# Mutating an antibody Fv against a YlbF family regulator

The starting design is an antibody Fv that sits across a mostly helical surface of its target, a YlbF family regulator from an Erysipelotrichaceae bacterium.

Target sequence: MDKIILKAKELKAAIDQTSEMKEYLKNKECLENSQEVIELKHHIANLKAQGKLTEAHNLEEIYHAHPLVNNYELSREALCQLLKTIETIIK

Starting design: VH: DVQLQESGPGLVKPSQSLSLTCSVTGYTITKYTRDNWIRQFPGNKLEWMGYISSKGYTVYNPSLKNRVSITRDTSKNQFFLKLNSVTAEDTARYYCTRTKRFPTYWGQGTLVTVSA VL: DIVMTQSQKFMSTSVGDRVSITCKASQNLLSFLAWYQQKPGQSPKLLIYSASFRNTGVPDRFTGSGSGTDFTLTINNMKSEDLADYFCQQMFYLPLTFGAGTKLELK

Computed backbone of the complex, before any changes:
């Protein structure tokens, strides 16, 4: 019992040291602290509230093209693939 | 390595429709892809005509006054421009482009002349 | 429609010079501006996206700067192959619009 929990904690520690996790956390912090991204999201929300859906859609696609957003999404996907591989092994 | 190639008639009579095909090789559509038509007039002025998004949503330049439609055939990796009721003012070099984040991949362009 | 103004239609320059091309938007774009290079007989080539990021394969002598309404493309150590037309484009507002271009010429 205690040995299985210790191994699980060791696995989590190993995951936290992967380049996938480190890159994801770095990109997440950069994205969340970007005032430009925050302003873009507010502008999109305002357009939706005004019923300007075509304009909002244009900016949503541009949001995903923003370098910080793209870096975050790519690193999140890479981390998700790592975690999926681990899940397959544990099953 | 993405390559785009425009094809279609180089000469169109006034009041008829201009139809162009863009054939794409080397890159498949992702959820952030847009396929655009952009034209360049004599004198080098560039005009964005519209795009079709990865989900098939279309956005057109209002300056074209609903004369334009953009469609896609994903099975052939092609997209299309139709411009109705053309005049001599529609004479331009027509480019197809594919956006990765911005219009990054451009075809060589095809000259379309509108003349009697 | 957002007007993109490139006030310098022509610029004379010499090899080795530092050249700055400006583009002014009629409304705030944040950083959603691209720069293109077009040589005679060729299609436009993306140089800079999101105001300051170089596209793949673009030499580091090309730099983009600015945000909001005022944007600059700078070429350090100008080379003869850099003689071209340069266009800015905004993607923040519909319809998407281009500047009229700036042509670099040799003195």
């Amino acid at each position: 019992m205690d040995k299985i929990i210790l191994k699980a904690k060791e696995l989590k520690a190993a995951i936290d040291q992967t380049s996938e996790m480190k890159e994801y956390l770095k990109n997440k912090e950069c994205l969340e602290n970007s005032q430009e991204v925050i302003e873009l999201k507010h502008h999109i929300a305002n357009l939706k509230a005004q019923g300007k859906l075509t304009e909002a859609h244009n900016l949503e696609e541009i949001y995903h093209a923003h370098p910080l957003v793209n870096n975050y999404e790519l690193s999140r996907e890479a981390l998700c693939q790592l975690l999926k591989t681990i899940e397959t092994i544990i099953k | 390595d993405v390559q785009l190639q425009e094809s279609g008639p180089g000469l169109v009579k006034p009041s008829q429709s201009l139809s162009l095909t863009c054939s794409v090789t080397g890159y498949t559509i992702t959820k952030y892809t847009r396929d655009n038509w952009i034209r360049q007039f004599p004198g080098n002025k560039l005009e964005w005509m519209g795009y079709i998004s990865s989900k098939g949503y279309t956005v057109y330049n209002p300056s074209l006054k609903n004369r334009v439609s953009i469609t896609r055939d994903t099975s052939k990796n092609q997209f299309f421009l139709k411009l109705n009721s053309v005049t001599a003012e529609d004479t331009a070099r027509y480019y197809c482009t594919r956006t990765k984040r911005f219009p990054t991949y451009w075809g060589q362009g095809t000259l379309v002349t509108v003349s009697a | 429609d957002i007007v993109m103004t490139q006030s310098q239609k022509f610029m004379s320059t010499s090899v080795g010079d530092r050249v700055s091309i400006t583009c002014k938007a009629s409304q705030n774009l944040l950083s959603f501006l691209a720069w293109y290079q077009q040589k005679p007989g060729q299609s436009p080539k993306l140089l800079i996206y999101s105001a300051s990021f170089r596209n793949t394969g673009v030499p580091d002598r090309f730099t983009g700067s600015g945000s909001g309404t005022d944007f600059t493309l700078t070429i350090n150590n100008m080379k003869s192959e850099d003689l071209a037309d340069y266009f800015c484009q905004q993607m923040f507002y519909l319809p998407l619009t281009f500047g009229a271009g700036t042509k670099l010429e040799l003195k």

Numbering runs sequentially along each chain and follows no antibody scheme. On the light chain, CDR-L1 meets target Glu36 and Leu40, CDR-L2 rests on target Pro67, and CDR-L3 reaches target His43, Asn58 and Leu59. The heavy chain covers target Thr54, His57, Asn58, Glu61, His64, Ala65 and Asn70. Every structure and binding outcome here is a computational prediction, not a measurement.

## Round 1: light Ser31 to Arg, light Leu94 to Ser

Q: What happens when light Ser31 becomes Arg and light Leu94 becomes Ser?

A: The pair is predicted to diminish binding. Light Ser31 hydrogen-bonds to target Glu36 through backbone and side chain, while light Leu94 lies against target Thr54 and Asn58. The mutant cannot be placed reliably, so the loss of those contacts is only a possible cause.

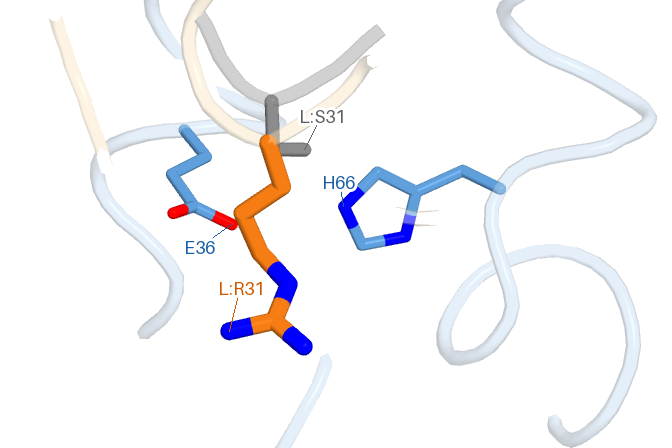
Light Ser31 to Arg near target Glu36 and His66, with the old side chain gray, the new one orange and target residues blue. Dashes in these pictures mark polar contacts in a single prediction; the text follows the consensus of the predictions, so the two can differ.

## Round 2: heavy Tyr32 to Lys, light Ser50 to Asn

Q: How do heavy Tyr32 to Lys and light Ser50 to Asn fare?

A: Predicted binding hardly changes, and the starting design remains the running best. The lysine gives up packing against target His64, and the asparagine only grazes target His66 and Pro67, the serine's former partner. Neither original contact seems essential.

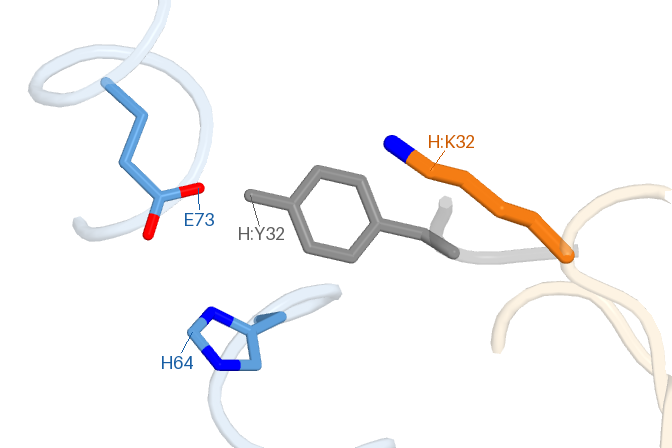
Heavy Tyr32 to Lys, with target His64 and Glu73.

## Round 3: heavy Tyr57 to Gly

Q: What does changing heavy Tyr57 to Gly do?

A: It leaves predicted binding about level and is not kept. The tyrosine hydrogen-bonds to target Thr54 and rests against it and target His57. Glycine has no side chain to do either, suggesting these contacts are dispensable, although the mutant's placement is uncertain.

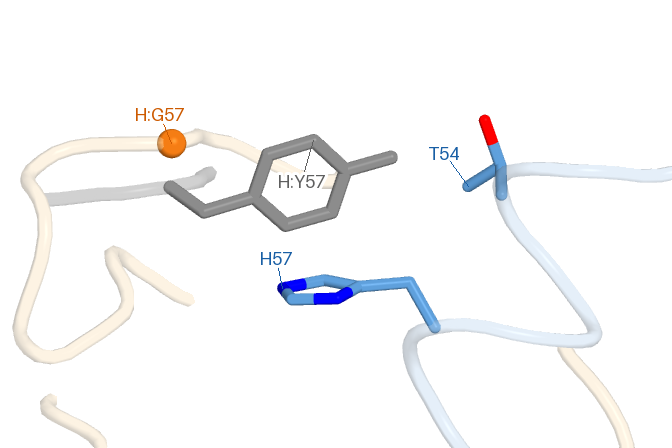
Heavy Tyr57 to Gly, with target Thr54 and His57.

## Round 4: light Leu96 to His

Q: What follows from mutating light Leu96 to His?

A: This mutation is predicted to boost binding and joins the running best. Leucine only brushes target Asn58, whereas histidine hydrogen-bonds to it, and light Phe92 gains a backbone bond to the same residue. Giving this amide polar partners plausibly outweighs the losses at heavy Arg34: a salt bridge to target Glu61 and a bond to the backbone of target Asn58.

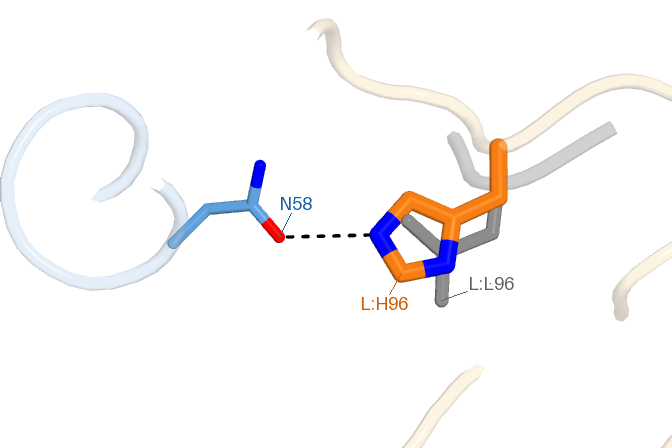
Light Leu96 to His, with target Asn58.

## Round 5: heavy Tyr32 to Arg, heavy Phe102 to Leu

Q: What if heavy Tyr32 becomes Arg and heavy Phe102 becomes Leu?

A: Modelled binding holds steady, and neither is adopted. The arginine trades a hydrogen bond to target Glu73 for one to target His64 and a salt bridge with target Glu61. The smaller leucine keeps target Ala65 but loses target Pro67 and Asn70, so gains and losses may cancel.

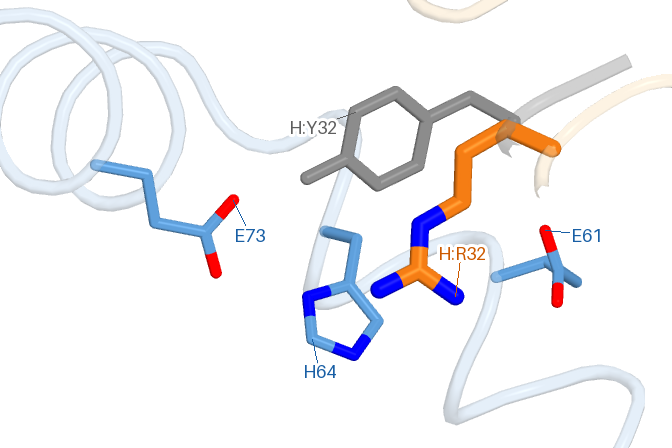
Heavy Tyr32 to Arg, with target Glu61, His64 and Glu73.

## Round 6: light Phe53 to Tyr, light Phe92 to Pro

Q: How does the design respond to light Phe53 to Tyr with light Phe92 to Pro?

A: Binding is predicted to diminish. In the running best, light Phe53 rests on target Pro67, and light Phe92 covers target Leu40, His43 and Leu59. Proline would remove that aromatic cover and constrain the loop, but with two mutations and no dependable model of the complex, blame is tentative.

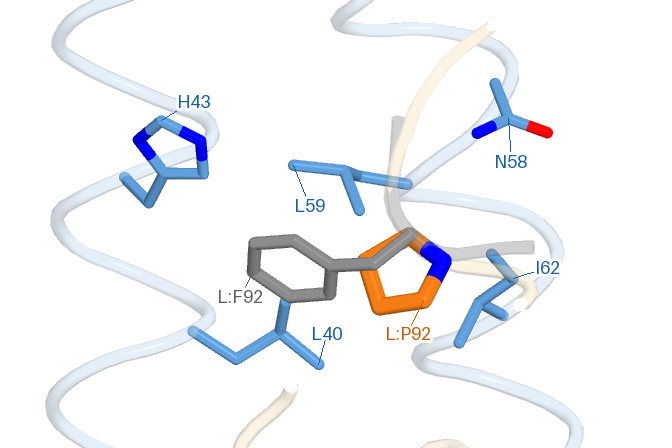
Light Phe92 to Pro, with target Leu40, His43, Asn58, Leu59 and Ile62.

## Round 7: light Ser31 to His, light Tyr93 to Ser

Q: What comes of light Ser31 to His together with light Tyr93 to Ser?

A: Together they are predicted to diminish binding. Light Tyr93 only skims target Asn58, while light Ser31 hydrogen-bonds to target Glu36. A bulky histidine may fit poorly in the serine's place, though the mutant yields no trustworthy arrangement in which to check this.

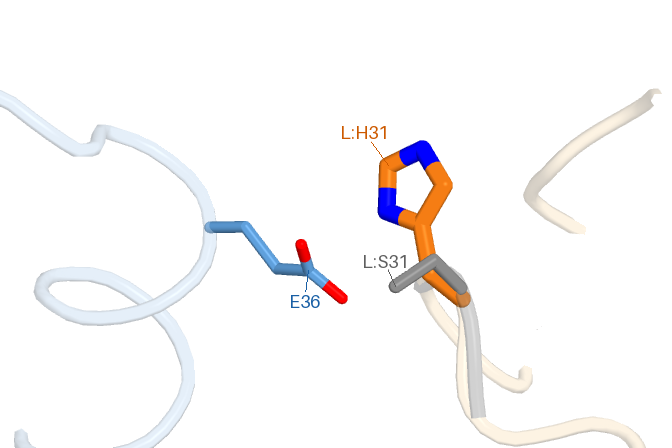
Light Ser31 to His, with target Glu36.

## Round 8: light Phe53 to Ala, light Phe92 to Tyr

Q: Where do light Phe53 to Ala and light Phe92 to Tyr lead?

A: They are predicted to boost binding, and both are carried forward. Light Tyr92 keeps the phenylalanine's contacts and adds a hydrogen bond to target His43, against which light Tyr93 now also settles. The alanine lets go of target Pro67. A firmer hold on target His43 is a likely explanation, but neither mutation is tested alone.

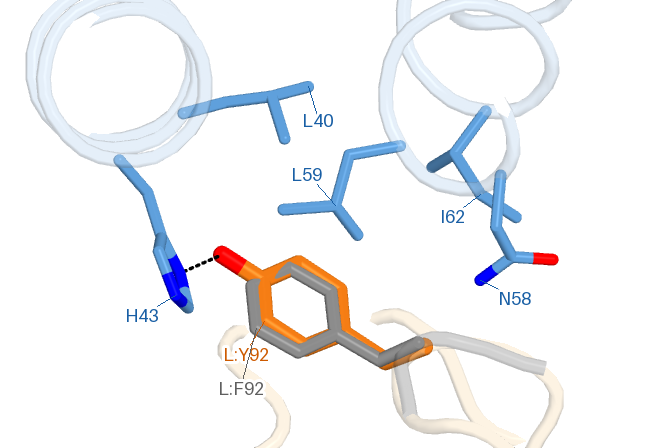
Light Phe92 to Tyr, with target Leu40, His43, Asn58, Leu59 and Ile62.

## Round 9: light Tyr92 to Pro

Q: What does light Tyr92 to Pro do by itself?

A: It is predicted to diminish binding sharply. The tyrosine covers target Leu40, His43 and Leu59 and hydrogen-bonds to target His43 and Asn58. No reliable pose emerges with proline, which probably cannot fill this patch and may distort the backbone that meets target Asn58. This strengthens the suspicion from round 6.

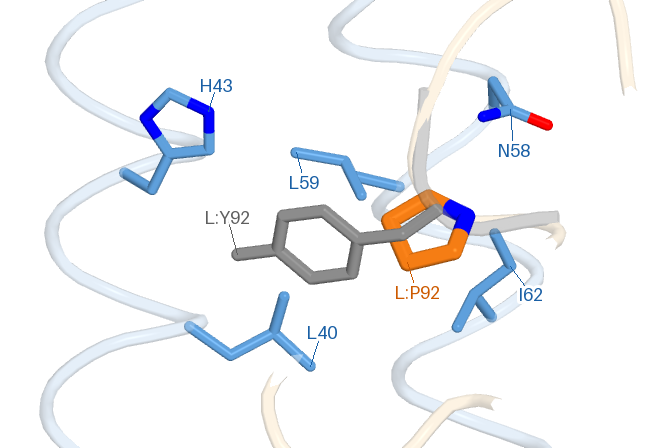
Light Tyr92 to Pro, with target Leu40, His43, Asn58, Leu59 and Ile62.

## Round 10: light Leu30 to Phe, light Ser31 to Gly

Q: What happens with light Leu30 to Phe and light Ser31 to Gly?

A: Predicted binding diminishes greatly. The leucine nestles against target Glu36 and Glu39, which the phenylalanine only grazes, and the glycine loses the serine's hydrogen bonds to target Glu36. Light Tyr93 also leaves target His43. This end of the interface appears to depend on a close fit.

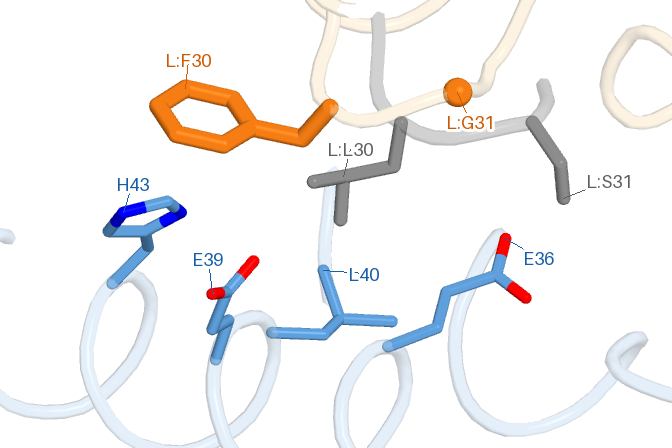
Light Leu30 to Phe and light Ser31 to Gly, with target Glu36, Glu39, Leu40 and His43.

## Round 11: heavy Tyr57 to His

Q: How does heavy Tyr57 to His compare with the running best?

A: The two are about equal in predicted binding, so tyrosine stays. It leans on target His57, which the smaller ring scarcely reaches. As with glycine, that packing seems to count for little.

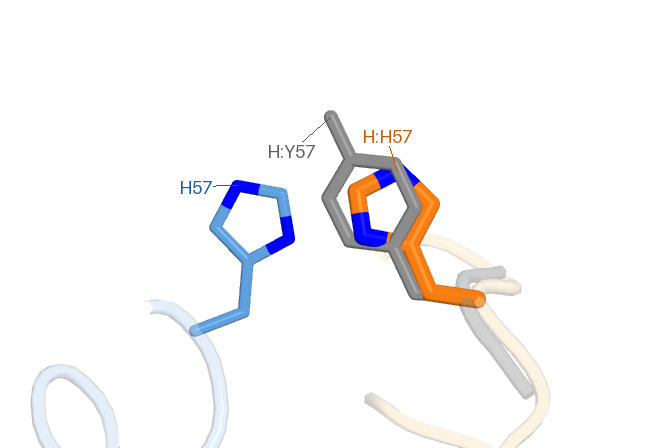
Heavy Tyr57 to His, with target His57.

## Round 12: heavy Lys55 to Pro

Q: What is the effect of heavy Lys55 to Pro?

A: Computed binding is essentially unchanged, and the mutation is dropped. Neither residue holds a lasting contact with the target. Nearby, heavy Tyr51 gains packing against target His57 and heavy Ser53 gains a hydrogen bond to it, without evident benefit.

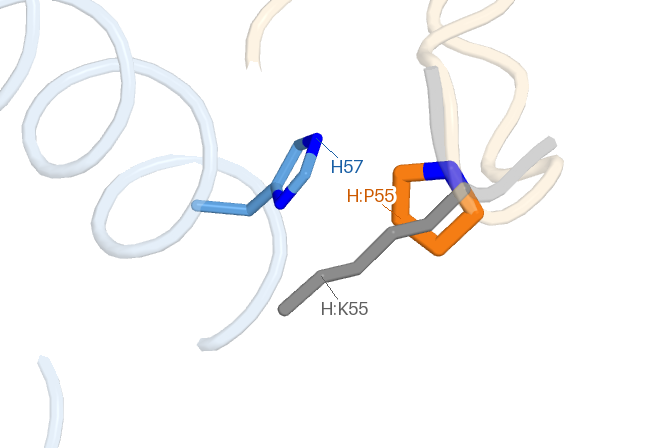
Heavy Lys55 to Pro, with target His57.

## Round 13: heavy Arg101 to Trp, light Met91 to Trp

Q: What if heavy Arg101 and light Met91 both become Trp?

A: The combination is predicted to diminish binding. Heavy Trp101 spreads over target Ile62, Ala65, His66 and Pro67, and light Trp91 also meets target Ile62. However, the old residues' hydrogen bonds to target Asn70 and Asn58 disappear, and light Phe32 loses target Leu40 and His66. The large rings may gain their packing by displacing neighbours.

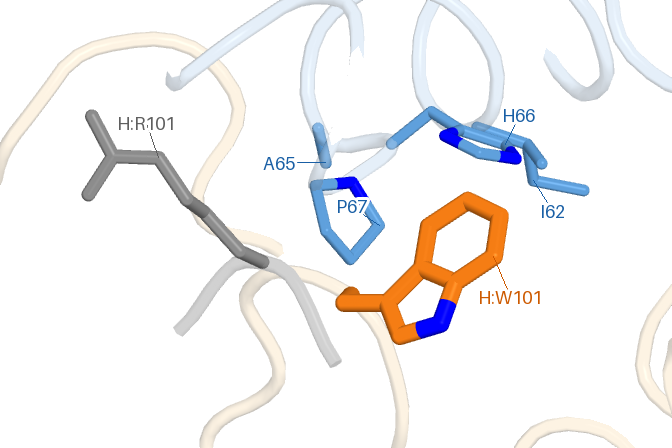
Heavy Arg101 to Trp, with the old binder laid onto the new pose, beside target Ile62, Ala65, His66 and Pro67.

## Round 14: heavy Tyr57 to Gln

Q: How does heavy Tyr57 to Gln fare?

A: No appreciable shift in binding is predicted, and the running best stands. Glutamine preserves the packing against target His57 and adds a hydrogen bond to it. Such a bond may merely replace one with water, and the position seems equally indifferent to glycine and histidine.

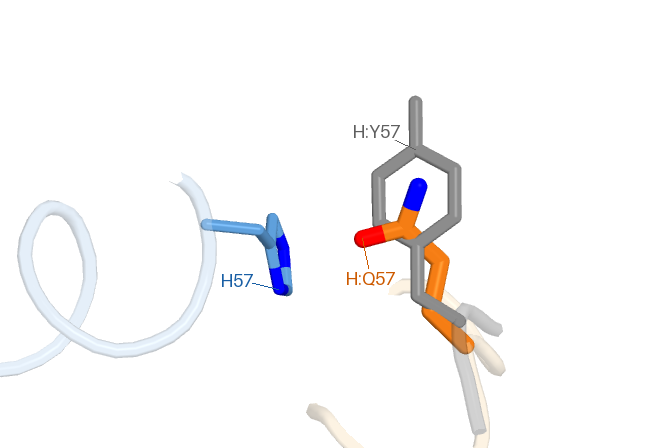
Heavy Tyr57 to Gln, with target His57.

## Round 15: heavy Tyr51 to Ser, heavy Val59 to Ser

Q: What results when heavy Tyr51 and heavy Val59 both become Ser?

A: Predicted binding stays much the same, and neither is retained. The tyrosine's hydrogen bond to target Asn58 goes, the valine's contact with target Thr54 fades, and heavy Arg101 releases target Asn70. Heavy Arg34 picks up a bond to target Asn58, which may compensate.

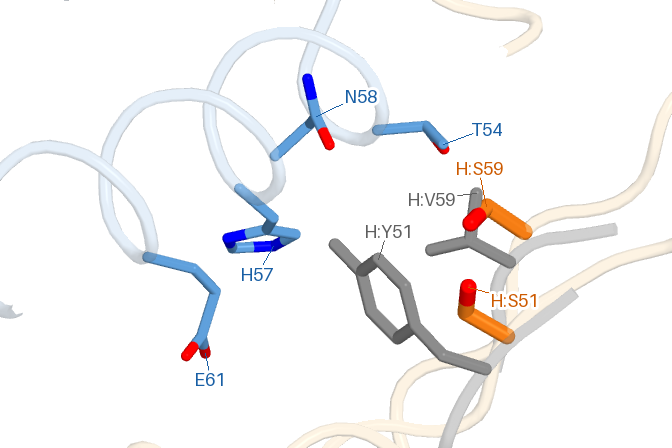
Heavy Tyr51 to Ser and heavy Val59 to Ser, with target Thr54, His57, Asn58 and Glu61.

## Round 16: light Leu30 to Glu, light Leu94 to Ile

Q: What do light Leu30 to Glu and light Leu94 to Ile bring?

A: They are predicted to diminish binding severely. The glutamate hardly reaches the leucine's partners, target Glu36 and Glu39, plausibly because like charges repel. The isoleucine keeps target Asn58 but loses target Thr54 and Glu55. Light Ser31 also loses its backbone bond to target Glu36, and light Phe32 leaves target Leu40. Either mutation could contribute.

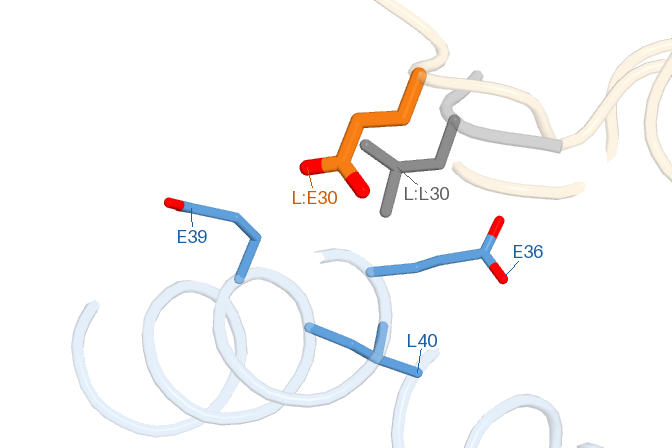
Light Leu30 to Glu, with target Glu36, Glu39 and Leu40.

## Round 17: heavy Thr33 to Ile, heavy Pro103 to Ile

Q: What happens when heavy Thr33 and heavy Pro103 both become Ile?

A: A boost in binding is predicted, and this becomes the running best. Neither old residue steadily touches the target, and of the new ones only heavy Ile33 brushes it, at target Glu61. Direct contacts therefore do not explain the gain. The loops may settle differently: heavy Phe102 gains target Ile62 and heavy Tyr51 gains target His57, while heavy Tyr32 loses its bond to target Glu73.

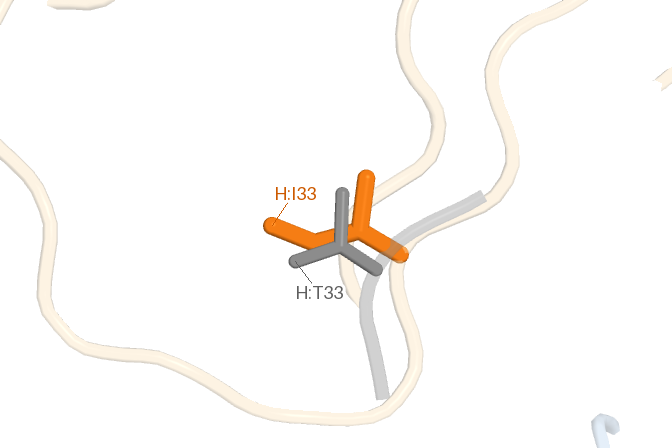
Heavy Thr33 to Ile, with no target residue close enough to be drawn.

## Round 18: heavy Arg101 to Tyr, light Leu94 to Asn

Q: How do heavy Arg101 to Tyr and light Leu94 to Asn turn out?

A: Binding is predicted to diminish steeply. The tyrosine extends beyond target Ala65 to target Ile62, His66 and Pro67, but the asparagine gives up the leucine's packing against target Thr54, Glu55 and Asn58. Heavy Arg34, Tyr51 and Phe102 also lose contacts. Lost nonpolar cover, crowding by the ring, or both may be responsible.

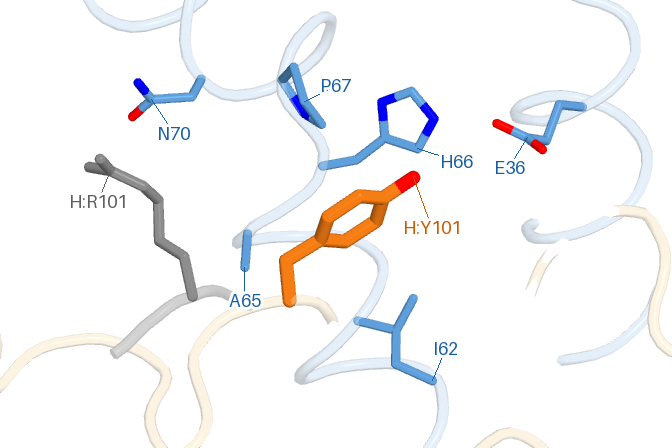
Heavy Arg101 to Tyr, with target Ile62, Ala65, His66, Pro67 and Asn70.

## The resulting design

The overall best comes from round 17. It carries light Phe53 to Ala, light Phe92 to Tyr, light Leu96 to His, heavy Thr33 to Ile and heavy Pro103 to Ile. Together these are predicted to boost binding greatly over the start, with moderate confidence in the modelled interface.

Final design: VH: DVQLQESGPGLVKPSQSLSLTCSVTGYTITKYIRDNWIRQFPGNKLEWMGYISSKGYTVYNPSLKNRVSITRDTSKNQFFLKLNSVTAEDTARYYCTRTKRFITYWGQGTLVTVSA VL: DIVMTQSQKFMSTSVGDRVSITCKASQNLLSFLAWYQQKPGQSPKLLIYSASARNTGVPDRFTGSGSGTDFTLTINNMKSEDLADYFCQQMYYLPHTFGAGTKLELK

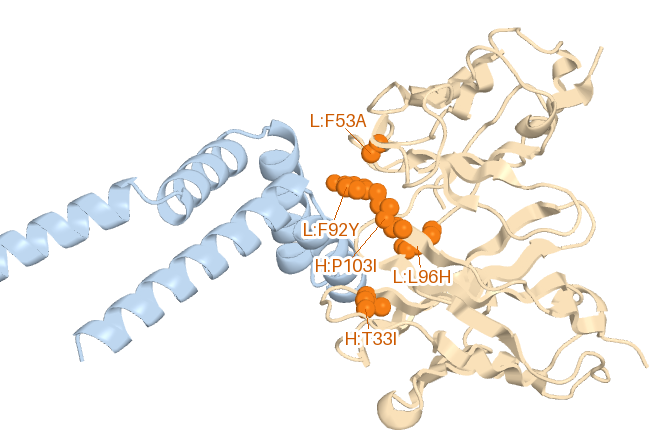
The whole final complex, with the target pale blue, the binder pale orange and side chains that differ from the start as orange spheres.

## What this target wants from a binder

The predictions favor an interface carried largely by CDR-L3 and CDR-L1. Target Asn58 suits hydrogen-bonding partners, supplied by light His96, heavy Tyr51 and the backbone at light 91 and 92. The patch around target Leu40, His43, Leu59 and Ile62 suits aromatic rings, with light Phe32 alongside a light Tyr92 that also bonds to the histidine. Target Glu36 appears to prefer the small hydroxyl side chain of light Ser31, and leucine fits at light 30 and 94, although these three positions are only changed in paired mutations.

On the heavy chain, the predictions favor isoleucines at 33 and 103 as a pair, with Phe102 lying over target Ile62, Ala65 and His66. Heavy 32, 55 and 57 tolerate the substitutions tried, and extra hydrogen bonds to target His57 bring no evident gain.

The clearest thing to avoid is proline at light 92. On the less certain evidence of paired mutations, the predictions also disfavor an acidic residue facing target Glu36 and Glu39, replacements for light Ser31 or Leu94, and large aromatics at light 30, light 91 or heavy 101. New packing seems worthwhile only when the light chain's existing contacts survive.